User: What chemical problem does this site on the peptidase inhibitor family I36 protein from Streptomyces luteireticuli pose for an antibody Fv?

Reply: Its strands and loops put nonpolar side chains alongside charges of both signs. A binder has to cover the former without stranding the latter away from water and without a partner. All the structures and binding outcomes here are computed, and none is measured.

User: These are the sequences, numbered sequentially along each chain, with no antibody scheme.

Target: MRVGFARLATCAGAVALLAGLSATSATATARVAPDSGDCRQGEFCLWDDADYQGRFGFFTSQVANLRQNGLNDNVSSVINKTDRSWCLYRDADFSGEYRVIRPGQWVPNLRNSTWGFNDMASSARPC

Starting Fv: VH: QVQLKQSDAELVKPGASVKISCKASGYAIDDNPLHWVKQKPEQGLDWIGYINLRFGLLKYNEKFKDKVTLTADKSSSTASMHLNSLTSEDSAVYFCKREEKNITYWGQGTTLTVSS VL: DILMTQSHKFMSTSVGDRVSITCKASQDIFHLLAWYQQKPGRSPKVLIYSASNRFTGVPDRFTGSGSGTDFTLTISNVQSEDLTDYFCQQYLGVQQTFGVGTKLELK

Computed backbone of the complex, before any changes:
Amino acid sequence: MRVGFARLATCAGAVALLAGLSATSATATARVAPDSGDCRQGEFCLWDDADYQGRFGFFTSQVANLRQNGLNDNVSSVINKTDRSWCLYRDADFSGEYRVIRPGQWVPNLRNSTWGFNDMASSARPC
Amino acid sequence: QVQLKQSDAELVKPGASVKISCKASGYAIDDNPLHWVKQKPEQGLDWIGYINLRFGLLKYNEKFKDKVTLTADKSSSTASMHLNSLTSEDSAVYFCKREEKNITYWGQGTTLTVSS
Amino acid sequence: DILMTQSHKFMSTSVGDRVSITCKASQDIFHLLAWYQQKPGRSPKVLIYSASNRFTGVPDRFTGSGSGTDFTLTISNVQSEDLTDYFCQQYLGVQQTFGVGTKLELK
Repeated sequence: MRVGFARLATCAGAVALLAGLSATSATATARVAPDSGDCRQGEFCLWDDADYQGRFGFFTSQVANLRQNGLNDNVSSVINKTDRSWCLYRDADFSGEYRVIRPGQWVPNLRNSTWGFNDMASSARPC
Repeated sequence: QVQLKQSDAELVKPGASVKISCKASGYAIDDNPLHWVKQKPEQGLDWIGYINLRFGLLKYNEKFKDKVTLTADKSSSTASMHLNSLTSEDSAVYFCKREEKNITYWGQGTTLTVSS
Repeated sequence: DILMTQSHKFMSTSVGDRVSITCKASQDIFHLLAWYQQKPGRSPKVLIYSASNRFTGVPDRFTGSGSGTDFTLTISNVQSEDLTDYFCQQYLGVQQTFGVGTKLELK
């Protein structure tokens, strides 16, 4: 389930493209984005469980308080598919200790000793 | 230990094409984004572009987009940079570098000399 | 493009001295700056990341400071092996840009 910004899930595109291997009736005129924890190009993506599992939030602009997405102090994995660095902050409103997630980077588990930031994020923004 | 081993120095004629490779060891090539950088004597470094094989992300510095093609092959753990239509302005040391979290690892560099 | 300016191409110093190398960004890059050391014929070696964090194994005499647009690498108690090239790099976005470098020389 996608959390955060409401978006139309274009089909099945991957599955409908792959199911387009099998589902010959799909048309290009009405695509709905995949409804998954899938992080798309241009998105900064957060999950409340490790390995991109659980509650999912995706962002194209800053989020001052992850509580609105049910992710406050619960973020365990991250993917940055934007072309900007993003900072994950411990406190709301972009304050406190932070970690930088570079463009194209992913973090399967923020508990990893290099990150040491599991279940700590409360806000995030391009930085 | 993560290591990036680049292909040997190249001496080529103007107008030719060349491929510079960067082989990752200790890691799979698709576990980290890989960047390419050009260094000319006394002119500093220019970022060429990057490839993230895992997510299919590819971006070029605008000034190199018609000169360079970046590829990567998971099975050989090798990224490659193809330079076309070489001129003396392409003579430089080329580096691959990878970002892993907050750590950056550099290849040893590949010297390209374009000479008539 | 974000321009990274190092105001001095060359700086003279003596072993044991303290020297500061500056780098200015043409726009706010927050703390997204790295400092590198490069010896002739070798690849760059990262010294500082995120403006002030020393990379593993880098001696305590190397200190990074600054944020926003103005950044400084300070080398206290300069050693003879420190007499080489230093440059900064911004990594605000996917496209990276570099200062042209500052060469430390023996006075």

The starting Fv is the first reference. Should I worry about arginine in place of heavy Tyr50 with leucine in place of heavy Arg54?

Reply: Yes, binding is predicted to worsen. In the reference, Tyr50 grazes the target's Pro103 and Gly104, and Arg54 lies against its Trp106. The variant has no reliable pose, so its contacts are unknown. Losing arginine's flat end against the tryptophan ring may matter, but either substitution could be responsible.

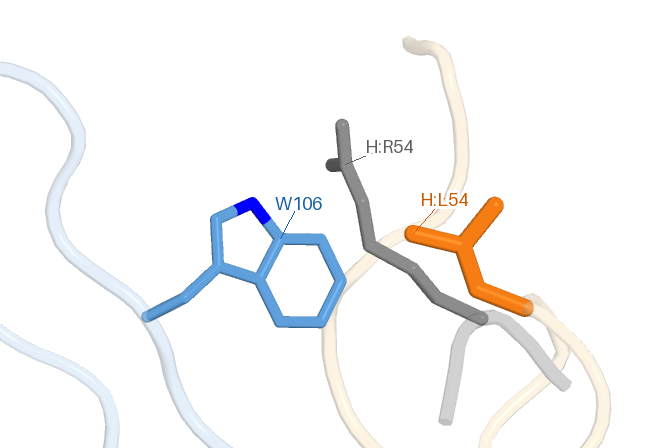
Leucine in place of heavy Arg54 near target Trp106, laid onto the reference pose, with the old side chain gray, the new one orange and the target blue. The close-ups each come from a single predicted structure, whose polar contacts are dashed; the description keeps to bonds found in a majority of the models.

User: Leucine in place of heavy Phe55 and asparagine in place of heavy Lys101: keep or toss?

Reply: Keep; predicted binding improves greatly, and this becomes the reference. Leu55 retains phenylalanine's contacts with the target's Ile79, Lys81 and Trp106 and adds Gly104, suggesting that a smaller, branched side chain settles better there. Lys101 rests on the target's Thr114 and Trp115, whereas Asn101 lies lightly by its Arg102 and Gln105. Heavy Lys59 also nestles against its salt-bridge partner, target Asp83. Neither substitution can claim the gain alone.

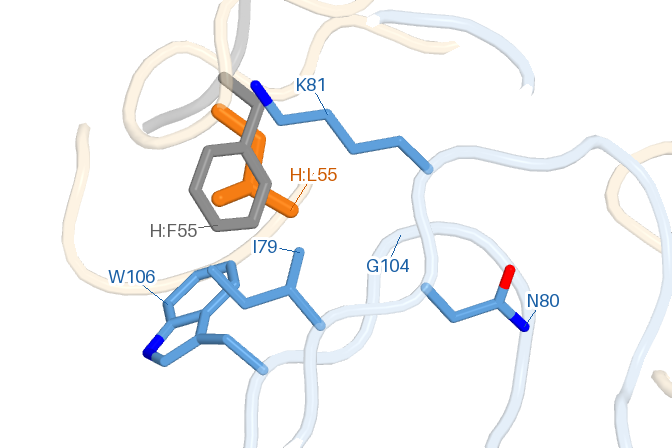
Leucine in place of heavy Phe55, with target Ile79, Asn80, Lys81, Gly104 and Trp106.

User: Are isoleucine in place of heavy Asn32, valine in place of heavy Tyr50 and methionine in place of light Phe30 expected to increase affinity?

Reply: No; a large decrease is expected. In the reference, Asn32 brushes target Trp106, Tyr50 skims Pro103 and Gly104, and Phe30 covers Cys127. The variant cannot be placed with confidence, so the contacts single out no cause.

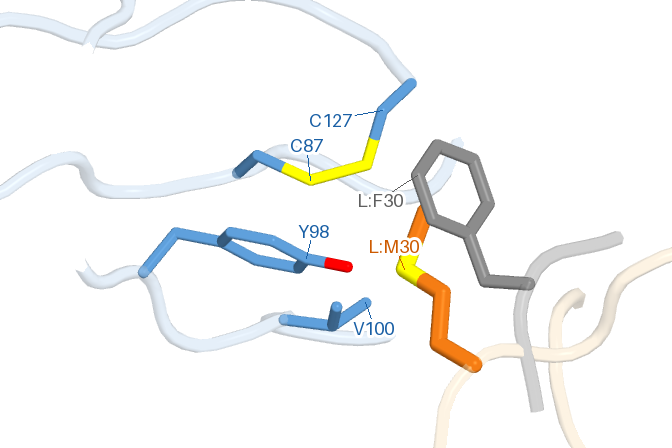
Methionine in place of light Phe30, with target Cys87, Tyr98, Val100 and Cys127.

User: Any binding penalty from asparagine in place of heavy Asp30 and glycine in place of heavy Pro33?

Reply: Yes, a large predicted penalty. Asp30 only grazes target Trp106, but Pro33 sits against it. Glycine removes that nonpolar ring and loosens the backbone, a plausible cost, although the substitutions come together and the new pose is uncertain.

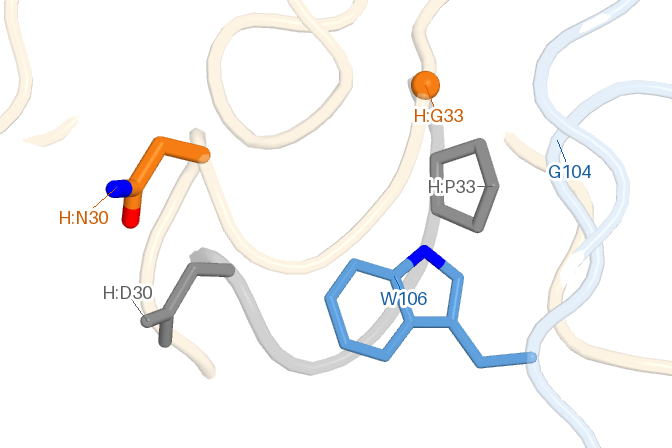
Glycine in place of heavy Pro33 and asparagine in place of heavy Asp30, with target Gly104 and Trp106.

User: Do tyrosine in place of heavy Asp30 and arginine in place of heavy Leu55 raise, lower or preserve binding?

Reply: They lower it sharply in the prediction, and no dependable pose emerges. Arginine would bring a positive charge to leucine's largely nonpolar seat beside target Lys81, while tyrosine adds bulk at the edge of target Trp106. Either could be harmful.

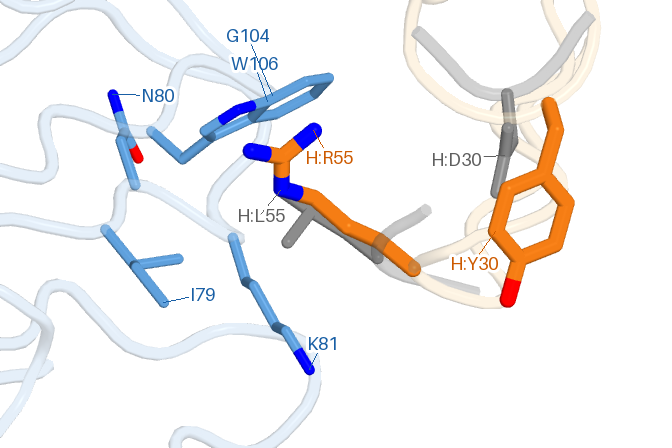
Arginine in place of heavy Leu55 and tyrosine in place of heavy Asp30, laid onto the reference pose, with target Ile79, Lys81, Gly104 and Trp106.

User: Should I worry about threonine in place of heavy Glu99?

Reply: Yes, binding is predicted to worsen greatly. Glu99 forms a salt bridge with target Arg102, which short, neutral threonine cannot reproduce. The variant's pose is unresolved, but as this is the only substitution, the lost charge pair is the likely reason.

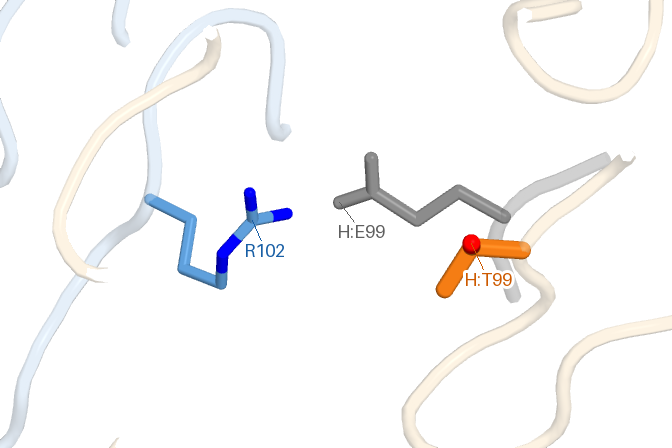
Threonine in place of heavy Glu99, laid onto the reference pose, with target Arg102.

User: Tyrosine in place of heavy Leu55: keep or toss?

Reply: Toss; predicted binding is far weaker, with no trustworthy pose. Leucine fits among the target's Ile79, Lys81, Gly104 and Trp106. The starting phenylalanine shows that a ring can be accommodated, so tyrosine's hydroxyl may add too much length or lack a hydrogen-bond partner.

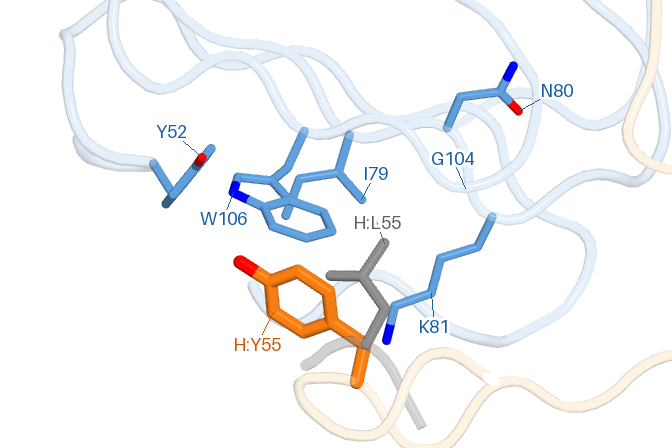
Tyrosine in place of heavy Leu55, laid onto the reference pose, with target Tyr52, Ile79, Lys81, Gly104 and Trp106.

User: Are valine in place of heavy Leu55, arginine in place of light Phe30 and aspartate in place of light Gly93 expected to increase affinity?

Reply: No; a steep decrease is expected. Valine may fall short of the surface leucine reaches, and arginine puts a charge where phenylalanine covers target Cys127. Aspartate adds a side chain where glycine skirts the target's Asp83, Arg102 and Pro103. With the pose in doubt, these remain unseparated possibilities.

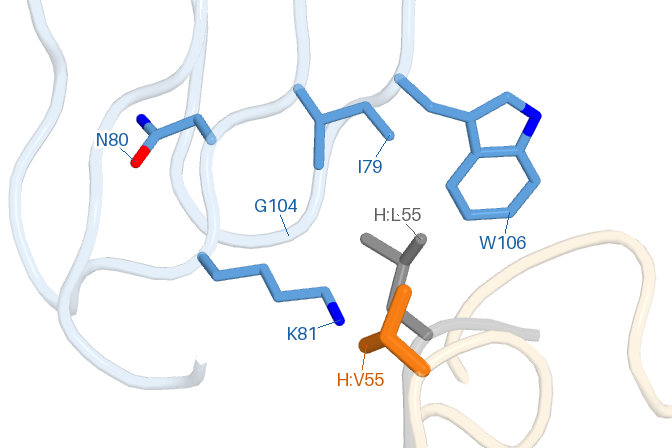
Valine in place of heavy Leu55, laid onto the reference pose, with target Ile79, Lys81, Gly104 and Trp106.

User: Any binding penalty from phenylalanine in place of heavy Asp30?

Reply: Yes, a large one is predicted. Aspartate brushes target Trp106, whereas phenylalanine finds no lasting contact and the pose shifts. Heavy Leu55 loses target Lys81, and heavy Lys59 loses its close fit against Asp83. New contacts from heavy Pro33 to Gly104, light Leu32 to Cys127 and light Leu92 to Arg84 apparently fail to compensate. A bulky ring here may disturb how the loop sits.

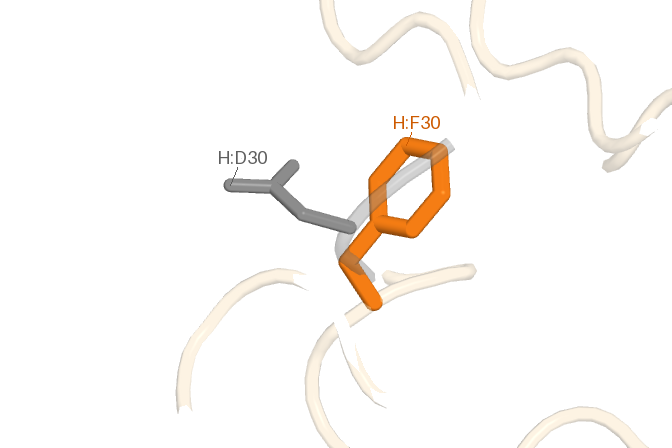
Phenylalanine in place of heavy Asp30, with no target residue close enough to draw.

User: Do arginine in place of heavy Tyr50 and methionine in place of heavy Glu99 raise, lower or preserve binding?

Reply: They lower it in the prediction. The Fv adopts a different pose: position 50 leaves the target's Pro103 and Gly104 for a salt bridge with Asp38, and position 99 trades its Arg102 salt bridge for contact with Gln53. That fits a need for glutamate at 99, though both variants carrying Arg50 also fare worse.

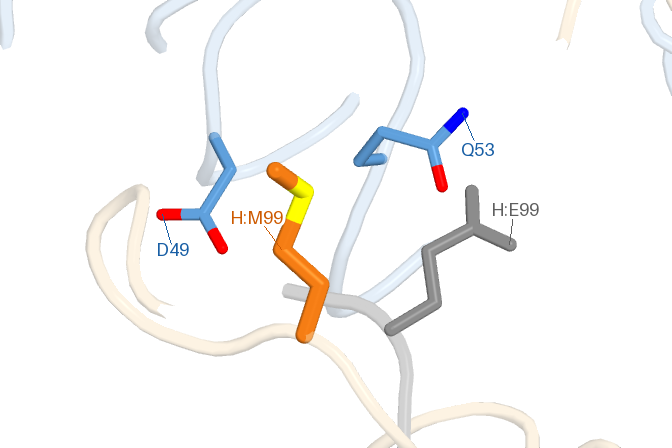
Methionine in place of heavy Glu99, with the old binder laid onto the new pose, and target Asp49 and Gln53.

User: Should I worry about serine in place of heavy Ala28?

Reply: No, predicted binding stays about the same. Neither side chain holds a contact with the target. Heavy Lys59 eases away from target Asp83 and light Leu92 from Cys127, without evident cost. The reference keeps alanine.

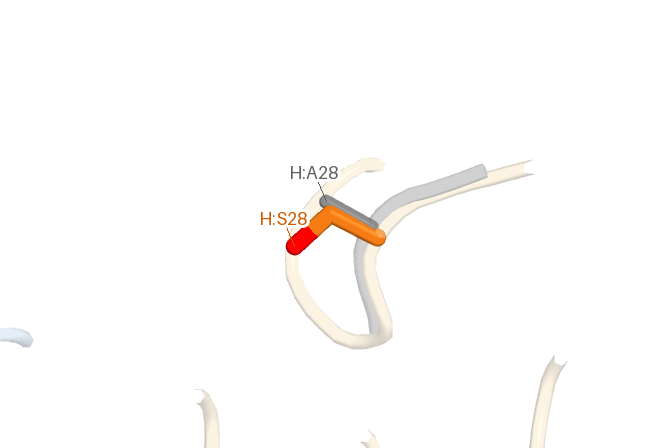
Serine in place of heavy Ala28, with the old binder laid onto the new pose and no target residue close enough to draw.

User: Leucine in place of light Phe30: keep or toss?

Reply: Keep; predicted binding improves, making this the reference. Both side chains lean on target Cys127, so the contacts alone don't explain the gain. Leucine may simply match that small nonpolar surface better than a broad ring does.

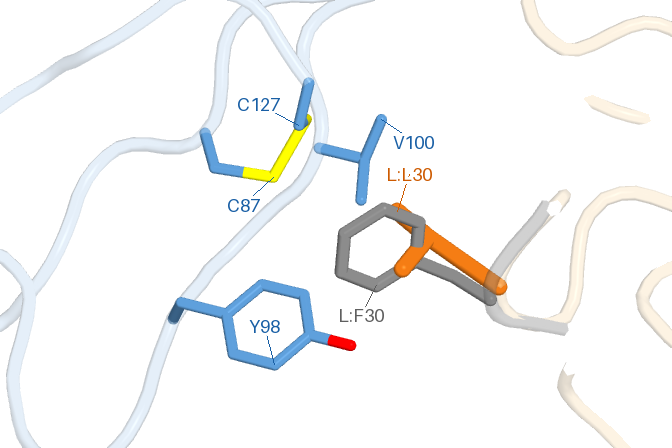
Leucine in place of light Phe30, with target Cys87, Tyr98, Val100 and Cys127.

User: Are serine in place of heavy Asn32, asparagine in place of heavy Arg54 and lysine in place of heavy Leu57 expected to increase affinity?

Reply: No; a large decrease is expected. In the reference, Asn32 grazes target Trp106, Arg54 lies against it, and Leu57 meets the target's Gln41 and Lys81. Shorter side chains could uncover the tryptophan, and lysine could repel Lys81, but there is no convincing pose to check either idea against.

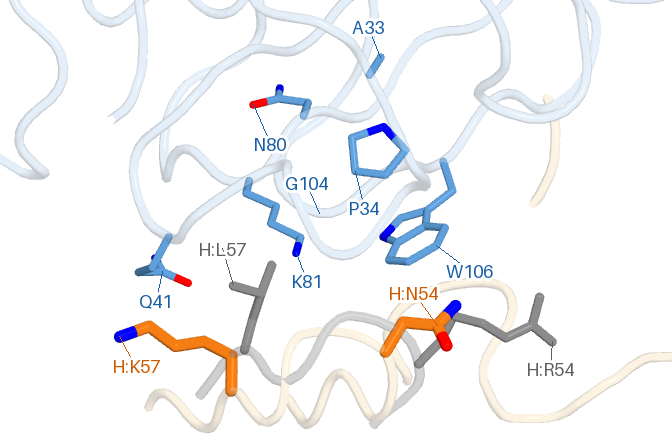
Lysine in place of heavy Leu57 and asparagine in place of heavy Arg54, with target Gln41, Lys81, Gly104 and Trp106.

User: Any binding penalty from leucine in place of heavy Ile29, serine in place of heavy Thr104 and glutamate in place of light Gln96?

Reply: None; the prediction is a gain, and all three enter the reference. Neither heavy position keeps a target contact, before or after. Light 96 touches target Arg102 only lightly in both, though a negative charge nearby could help. Elsewhere, heavy Leu55 gains a backbone hydrogen bond to target Lys81, light Leu32 settles against Arg102, and heavy Asn102 takes over from Asn101 in hydrogen bonding to Gln105. The credit belongs to the set.

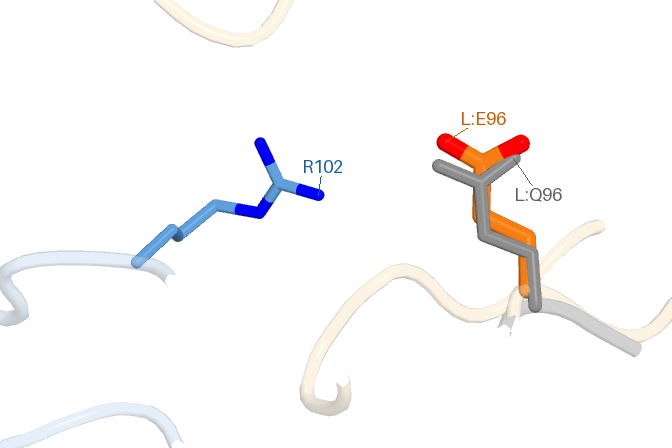
Glutamate in place of light Gln96, with target Arg102.

User: Do threonine in place of heavy Asp30 and aspartate in place of heavy Asn102 raise, lower or preserve binding?

Reply: They roughly preserve it in the prediction, and the reference stands. Threonine brushes target Trp106 just as aspartate does, so position 30 seems not to need a charge. Asp102 gives up the hydrogen bond to target Gln105 for a glancing contact with Arg102. That bond may be dispensable, or the effects may cancel.

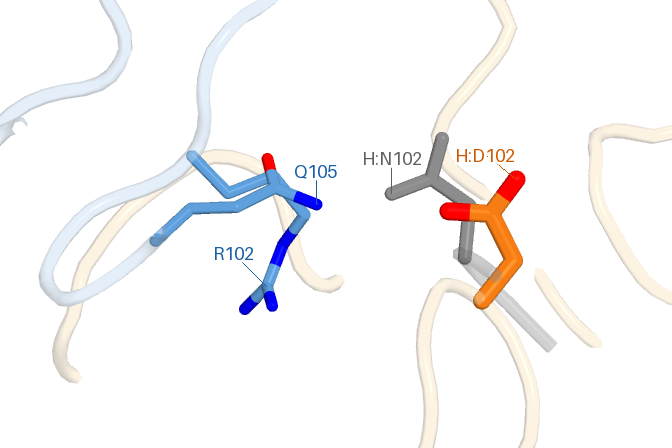
Aspartate in place of heavy Asn102, with target Arg102 and Gln105.

User: Should I worry about histidine in place of heavy Asp31 with phenylalanine in place of light Leu92?

Reply: Yes, binding is predicted to worsen greatly. Position 31 grazes target Trp106 either way. Phe92 keeps the backbone hydrogen bond to target Ser85 and the contact with Cys127, and also presses on Ser85. Light Leu30 moves from Cys127 to Val100, heavy Lys59 loosens against Asp83, and heavy Asn102 loses its bond to Gln105. The ring may crowd its neighbors, though histidine could contribute.

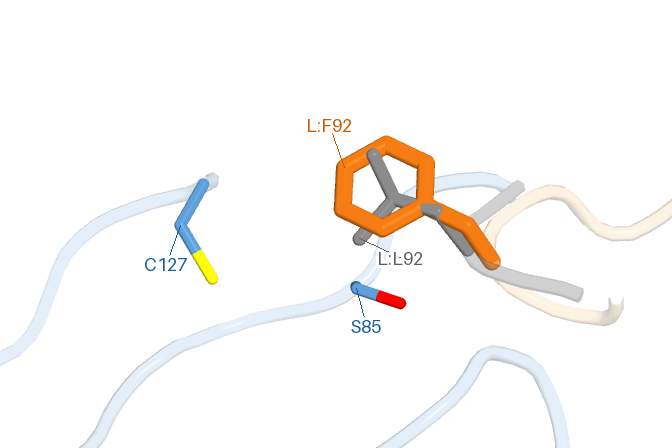
Phenylalanine in place of light Leu92, with target Ser85 and Cys127.

User: Which design comes out best overall?

Reply: The one with heavy Leu29, Leu55, Asn101 and Ser104 and light Leu30 and Glu96. It has a confidently modelled interface and is predicted to bind far better than the start.

Final Fv: VH: QVQLKQSDAELVKPGASVKISCKASGYALDDNPLHWVKQKPEQGLDWIGYINLRLGLLKYNEKFKDKVTLTADKSSSTASMHLNSLTSEDSAVYFCKREENNISYWGQGTTLTVSS VL: DILMTQSHKFMSTSVGDRVSITCKASQDILHLLAWYQQKPGRSPKVLIYSASNRFTGVPDRFTGSGSGTDFTLTISNVQSEDLTDYFCQQYLGVQETFGVGTKLELK

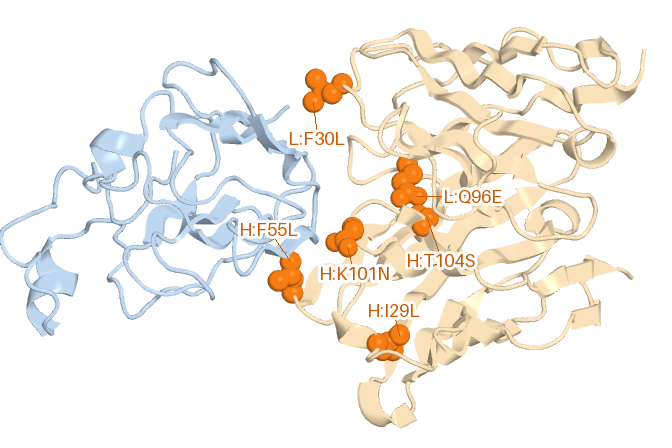
The whole final complex, with the target pale blue, the binder pale orange and side chains that differ from the start as orange spheres.

User: So what does this target want from a binder?

Reply: The predictions favor medium-sized nonpolar side chains: leucine at heavy 55 among the target's Ile79, Lys81, Gly104 and Trp106, and at light 30 and 92 against Cys127. Heavy Pro33 and Arg54 cover Trp106, though neither is varied alone.

They also favor paired charges, above all heavy Glu99 with target Arg102, while heavy Lys59 pairs with Asp83. Hydrogen bonds complete the modelled interface, from heavy Asn52 to the backbone of target Gly104 and from the backbone of light Tyr91, Leu92 and Val94 to Arg102, Ser85 and Asp83, respectively.

The clearest things to avoid are losing the glutamate at heavy 99, tyrosine at heavy 55 and a bulky ring at heavy 30. Phenylalanine at light 92 and positive charges at heavy 50, 55 or 57 or light 30 are also suspect, though they appear only in combinations.